Student: The target is a hemerythrin domain-containing protein from Lutibacter, possibly just one domain of it: MGIKRHHSLQEYSKDHYQALSLCLKIQKGFSKGVATERIKKYVDWFYNTHILEHFQLEEKYVFPILGSNHELIIKALDQHKLLLNLFTDTYNIENSLKEIQVQLKSHVRFEERILFNEIQSKANKEELEMIEKFHRVEKFQDNLSDVFWK

The starting design is a 69-residue minibinder: MSKFDELLATFLAMLYYIDDDYGDALDKLLNAIEDEELRERVKEIAERYAENGNDDDIDELLELIEEYR

Folding the sequences together gives this model.
């Protein structure tokens, strides 16, 4: 039995589900022998439309609750930086896609099981209201132009 | 199958943070699964995760459901 996620963070947790789904799609692409370019094209779309904004909202509204010197925040920011470099790599694309699968899952697990638990235990009511206020309630709309993972 | 996909996304979000409401989300998902063998496998994995908190069970559940769709 785990810890109940505060409702102000639940939309960020739903973003994390979509990130795990991305990891699975990448894995299926490679296991099916799909051309790396097709996988990369979807990953670029996902990065530009979902990942980048998710990271920006976390860094602006969620992470500051613990403060920039907090060890968990330093770790999360290092993970965001690593993932940004992987998503934008143009030199070793196949390896970067494989690393995204590993590193993004690890990052989501860290945020859900460690970081978000600490944040919701420390946040006051006003901070939680700000977190909820600024997450867009727009439902995820997948890009189905090339469903290579099926 | 946007209704099934919506139930799945809601359930997996609740399962990942292990909310008291996850049981209701699981029941709704299981009722939407017509394949009896898949329904029992999803139930087993979800209950194992809720008891043990092993993130590999989330990966297994995602794999299983994606192969079904």
């Amino acid at each position: 039995m785990g810890i109940k996620r505060h409702h102000s963070l639940q939309e960020y947790s739903k973003d994390h589900y979509q990130a795990l789904s991305l990891c699975l799609k990448i894995q299926k692409g490679f296991s099916k022998g799909v051309a790396t370019e097709r996988i990369k094209k979807y990953v670029d779309w996902f990065y530009n439309t979902h990942i980048l904004e998710h990271f920006q909202l976390e860094e602006k509204y969620v992470f500051p609750i613990l403060g920039s010197n907090h060890e968990l925040i330093i770790k999360a920011l290092d993970q965001h930086k690593l993932l940004l470099n992987l998503f934008t790599d143009t030199y070793n694309i196949e390896n970067s896609l494989k690393e995204i699968q590993v590193q993004l899952k690890s990052h989501v697990r860290f945020e859900e099981r460690i970081l978000f638990n600490e944040i919701q235990s420390k946040a006051n009511k006003e901070e939680l209201e700000m977190i909820e206020k600024f997450h867009r309630v727009e439902k995820f709309q997948d890009n189905l132009s090339d469903v290579f993972w099926k | 199958m946007s209704k099934f996909d919506e139930l799945l996304a809601t359930f997996l979000a609740m399962l990942y943070y292990i909310d008291d409401d996850y049981g209701d989300a699981l029941d709704k998902l299981l009722n939407a699964i017509e394949d009896e063998e898949l329904r029992e496998r999803v139930k087993e994995i979800a209950e194992r995760y809720a008891e043990n908190g092993n993130d590999d069970d989330i990966d297994e559940l995602l794999e299983l459901i994606e192969e079904y769709r």

Where do they meet?

Tutor: The site is mostly helical, with the target's N-terminal loop at one edge. Binder helix 1 lies against the target's Tyr17, Leu20, Arg109 and Glu112, and the loop after it reaches the target's Met1 and Lys4. Binder helix 4 touches the target's Tyr17 and Leu24 and pairs acidic side chains with its Lys105, Arg109 and Arg113. All structures here are predicted, and every binding outcome is computed from them rather than measured. Each variant is compared with the baseline, the best design so far.

Student: What does Leu12→Arg do in binder helix 1?

Tutor: It is predicted to be deleterious. Leu12 rests against the target's Tyr17, whereas with arginine the binder has no reliable placement. A long, charged side chain is probably a poor replacement at this hydrophobic contact.

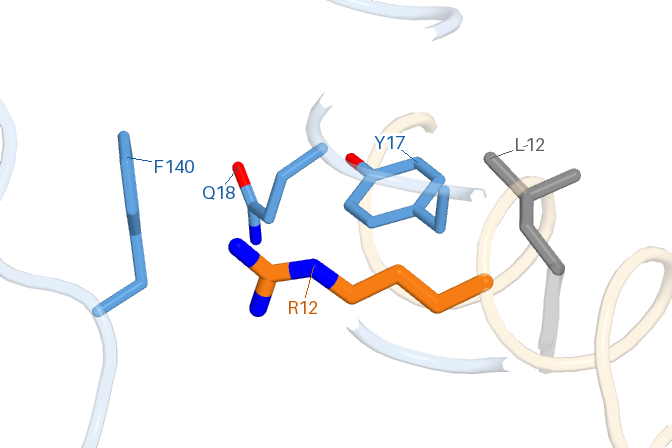
Leu12→Arg, with the variant laid onto the earlier design's pose near target Tyr17, Gln18 and Phe140, showing the old side chain in gray, the new one in orange and target residues in blue. Here and below, any dashes link polar atoms that lie close in one sampled model; some don't hold up in repeat predictions, and the text doesn't count them.

Student: And Glu66→Tyr, in helix 4?

Tutor: The calculation disfavors it. Glu66 lies against the target's Leu24, and the tyrosine variant yields no trustworthy complex. The rigid ring may be hard to accommodate, though there are no new contacts to check that against.

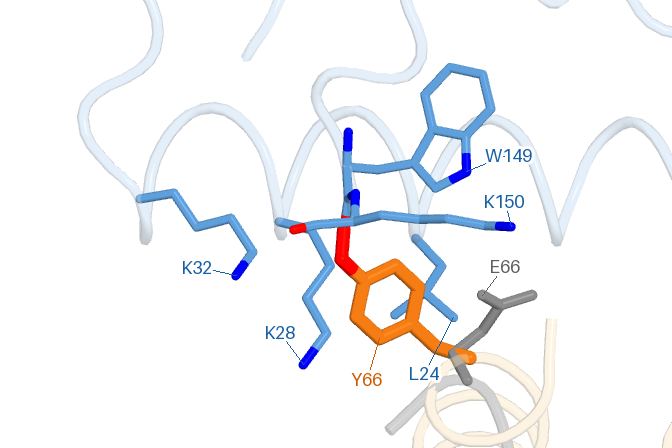
Glu66→Tyr, with target Leu24, Lys28, Trp149 and Lys150.

Student: How about Glu63→Met, one turn earlier?

Tutor: Computed binding goes down. Glu63 also touches the target's Leu24, so methionine might seem a natural partner, yet the binding mode becomes uncertain. Perhaps the negative charge matters on this lysine-rich face, but the packing contact alone doesn't explain the result.

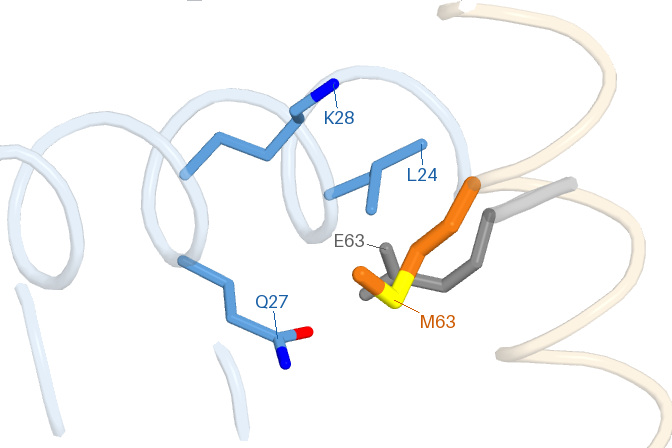
Glu63→Met, with target Leu24, Gln27 and Lys28.

Student: Asp59→Glu keeps the charge. How does it fare?

Tutor: It is predicted to bind more weakly. Asp59, in helix 4, forms salt bridges with the target's Lys105 and Arg109, and with glutamate no dependable pose emerges. The extra methylene changes the carboxylate's reach and flexibility, which suggests that geometry matters here as well as charge.

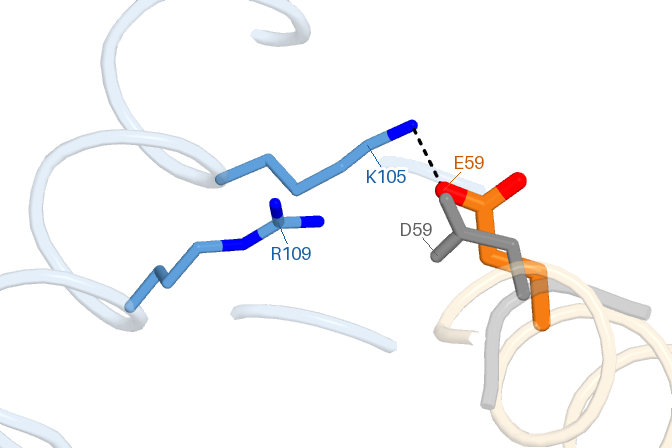
Asp59→Glu, with target Lys105 and Arg109.

Student: What about its neighbor, Ile58→Glu?

Tutor: The predicted effect is neutral. Ile58 has no consistent contact with the target, while glutamate forms salt bridges to the target's Arg109 and Arg113. However, the binder's Tyr16 stops packing against Arg109. The gain and loss may cancel, and exposed salt bridges often add little because water already stabilizes their charges.

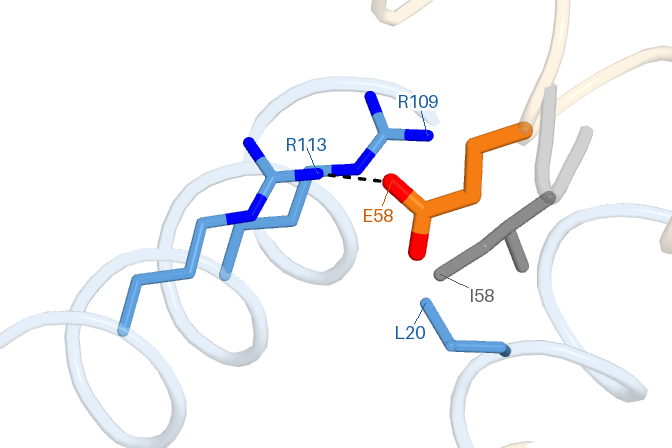
Ile58→Glu, with target Leu20, Arg109 and Arg113.

Student: What happens with Glu66→Ala?

Tutor: Computed binding is about the same. Alanine gives up the contact with the target's Leu24, and the binder shifts. Its Phe11 now meets the target's Tyr17 and Leu20, and its Leu15 meets Glu112. Meanwhile, binder Ala9 and Leu12 leave the target's Tyr17, and binder Tyr16 leaves Arg109. Glutamate thus seems dispensable, so the tyrosine result more likely reflects the added ring than the lost charge.

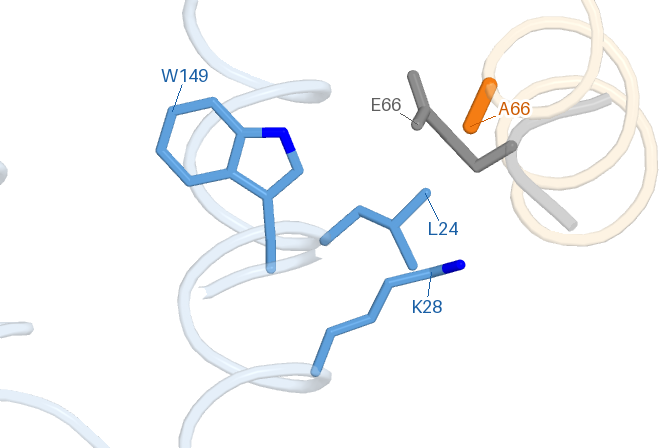
Glu66→Ala, with target Leu24, Lys28 and Trp149.

Student: And Asp55→Thr, also in helix 4?

Tutor: The predicted effect is negative. Asp55 makes salt bridges with the target's Arg109 and Arg113, and the threonine variant has no well-defined position on the target. A neutral hydroxyl cannot balance those arginines, so the lost charge is a plausible cause.

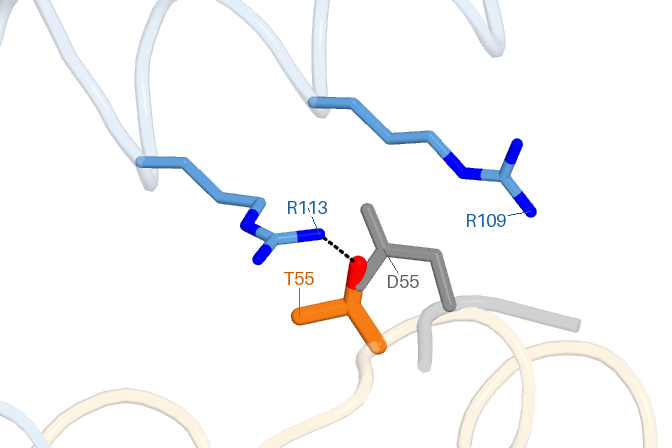
Asp55→Thr, with target Arg109 and Arg113.

Student: What does Glu6→Thr do in helix 1?

Tutor: It is predicted to be neutral. Glu6 only grazes the target's Lys139, and threonine has no lasting contact. The pose moves, bringing binder Phe11 onto the target's Tyr17 and Leu20, and binder Leu12 onto Ser13. Binder Ala9 and Leu12 lose the target's Tyr17, and binder Tyr16 loses Arg109. Such rearrangement after a peripheral substitution suggests that helix 1 is loosely seated.

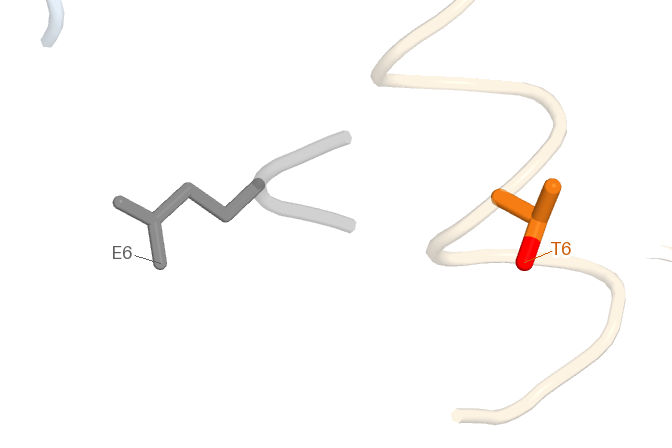
Glu6→Thr, with the old binder laid onto the new pose and no target residue close enough to be drawn.

Student: In the loop after helix 1, what about Ile18→Tyr?

Tutor: This variant is disfavored by the calculation. Ile18 sits against the target's Met1, and with tyrosine the complex can no longer be modelled with confidence. The larger side chain may crowd the target's N-terminus.

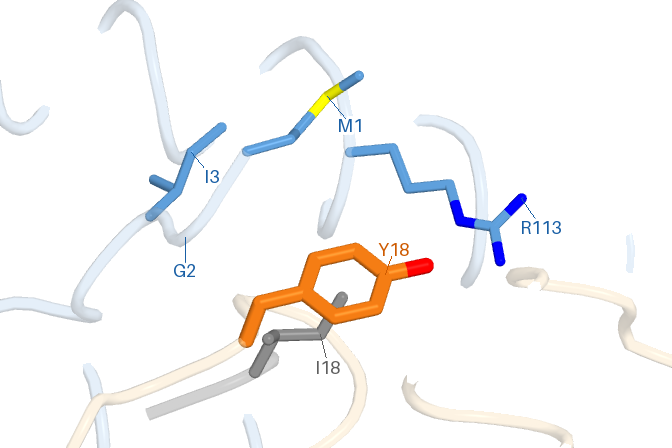
Ile18→Tyr, with target Met1, Gly2, Ile3 and Arg113.

Student: And Ile18→Gly?

Tutor: That is predicted to be beneficial, and it becomes the baseline. The side-chain contact with the target's Met1 gives way to a hydrogen bond between the backbones of Gly18 and the target's Ile3. Binder Asp19 gains a salt bridge to the target's Lys4, Asp20 hydrogen-bonds to the backbone of its Gly2, and Ala13 reaches its Ser13. This comes despite losing the bridge from binder Asp59 to Arg109 and the packing of binder Glu66 on Leu24. Glycine's small size and flexibility probably let the two backbones approach in a way that isoleucine and tyrosine hinder.

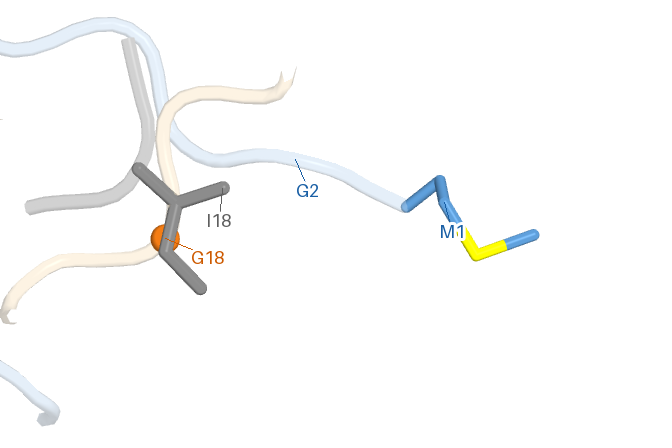
Ile18→Gly, with target Met1 and Gly2.

Student: With Gly18 in place, what does Asp59→Glu do?

Tutor: Computed binding goes down again. Glutamate keeps the salt bridge that aspartate makes with the target's Lys105, but the backbone bond between binder Gly18 and target Ile3 disappears. The longer side chain may nudge the whole binder, disturbing a distant contact.

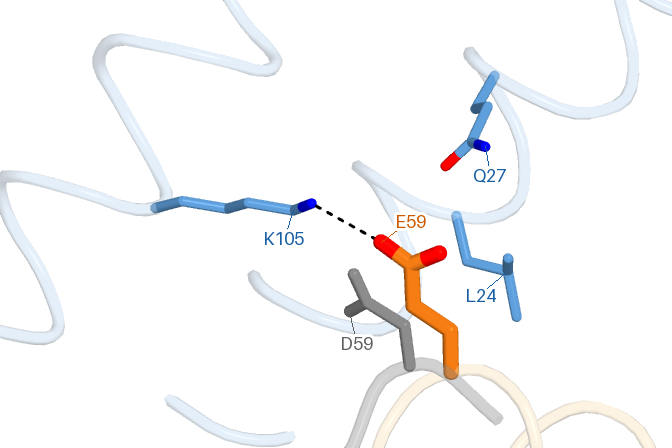
Asp59→Glu, with target Leu24, Gln27 and Lys105.

Student: How about Met1→Ile, at the binder's own N-terminus?

Tutor: Predicted binding is essentially unchanged. Methionine touches the target's Lys139 and Phe140, while isoleucine keeps only Lys139. The side-chain packing against Phe140 apparently contributes little.

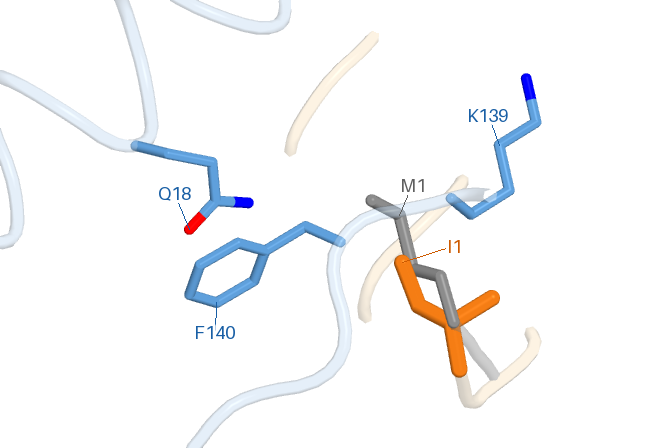
Binder Met1→Ile, with target Gln18, Lys139 and Phe140.

Student: And Met1→Trp?

Tutor: It is predicted to be deleterious. Tryptophan retains the target's Lys139 and Phe140 and also reaches its Tyr17 and Gln18, but binder Asp19 loses its salt bridge to the target's Lys4. Unlike isoleucine, the broad ring may unsettle the loop at the other end of helix 1. Touching more of the target need not improve the fit.

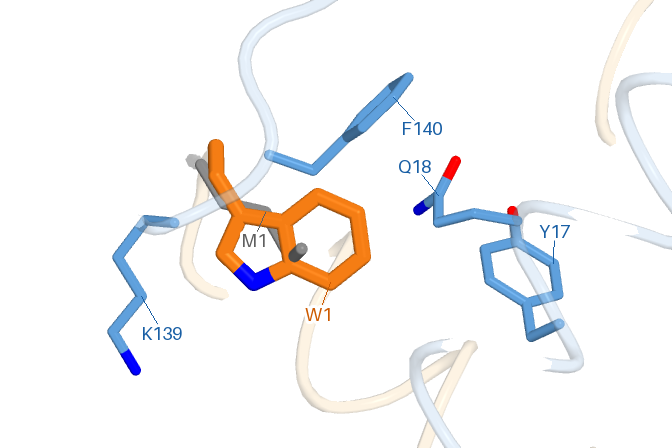
Binder Met1→Trp, with target Tyr17, Gln18, Lys139 and Phe140.

Student: What does Ala13→Met do in helix 1?

Tutor: It is predicted to bind far more tightly, and it joins Gly18 in the baseline. Alanine touches only the target's Ser13, whereas methionine extends to its His16, Tyr17, Leu20 and Glu112 as well. The binder's Tyr17 trades the target's Ser13 for Glu112, and binder Asp55 loses its bridge to Arg113. The likely explanation is that a flexible, nonpolar chain fills space between target helices that alanine leaves empty, burying surface in the middle of the interface.

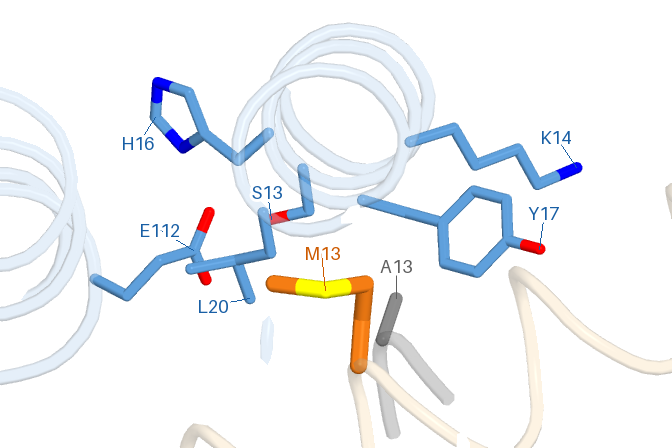
Ala13→Met, with target Ser13, His16, Tyr17, Leu20 and Glu112.

Student: And Asp20→Glu, in the loop?

Tutor: The predicted effect is negative. Glutamate still touches the target's Gly2 but lacks aspartate's hydrogen bond to that backbone. Packing is also lost between binder Tyr17 and target Ile3, binder Asp19 and target Lys4, and binder Glu63 and target Lys28. The shorter acid seems to have the reach needed to hold the loops together.

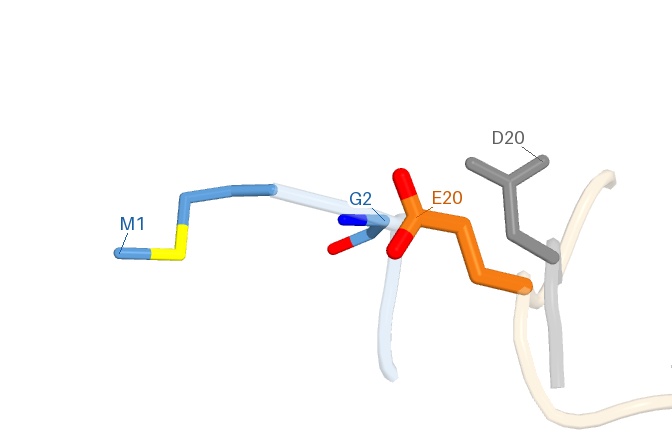
Asp20→Glu, with target Met1 and Gly2.

Student: What about Leu12→Val?

Tutor: The calculation shows no clear preference, so leucine stays. Valine also packs against the target's Tyr17. Binder Asp55 regains its bridge to Arg113, while binder Arg69 loses a hydrogen bond to the target's Tyr17. Together with the arginine variant, this suggests that nonpolar character matters more here than exact size.

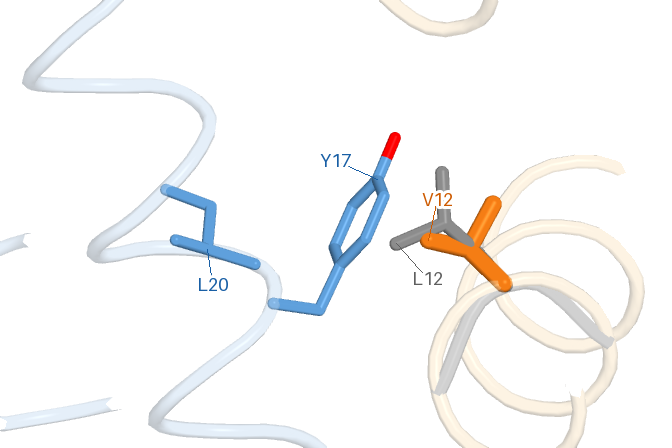
Leu12→Val, with target Tyr17 and Leu20.

Student: Which design is best overall?

Tutor: The one carrying Ile18→Gly and Ala13→Met, which has a confidently modelled interface and is predicted to bind far more tightly than the start: MSKFDELLATFLMMLYYGDDDYGDALDKLLNAIEDEELRERVKEIAERYAENGNDDDIDELLELIEEYR

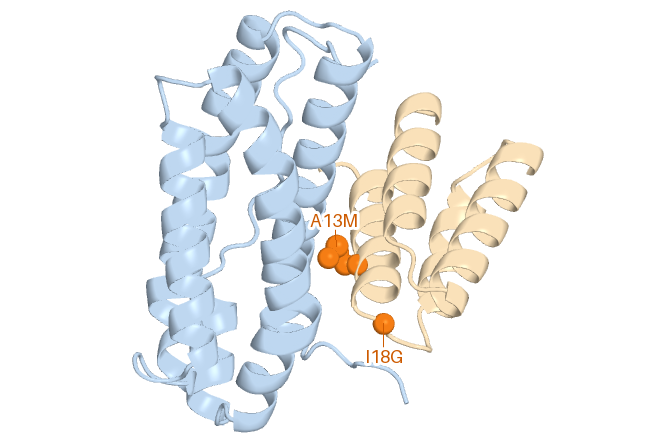
The whole final complex, with the target in pale blue, the binder in pale orange and side chains that differ from the start as orange spheres.

Student: So what does this target want from a binder?

Tutor: The predictions favor a well-filled nonpolar center. Methionine at binder position 13 gives the largest computed gain, nestling among the target's His16, Tyr17, Leu20 and Glu112. Beside it, leucine or valine at position 12 covers the target's Tyr17. Binder Tyr16 and Leu62 extend this packing, though neither is varied.

At the target's N-terminal loop, the predictions favor close backbone contact, with glycine at binder position 18 and aspartate at 20, while Asp19 pairs with the target's Lys4. Along helix 4 they favor Asp55, Asp59 and Glu63, facing the target's Arg109, Lys105 and Lys28 respectively.

Binder positions 1, 6, 58 and 66 tolerate some substitutions without a predicted gain. The changes to avoid, by these calculations, are large aromatic rings at 1, 18 and 66, arginine at 12, replacing the acid with threonine at 55 or methionine at 63, and lengthening aspartate to glutamate at 20 or 59.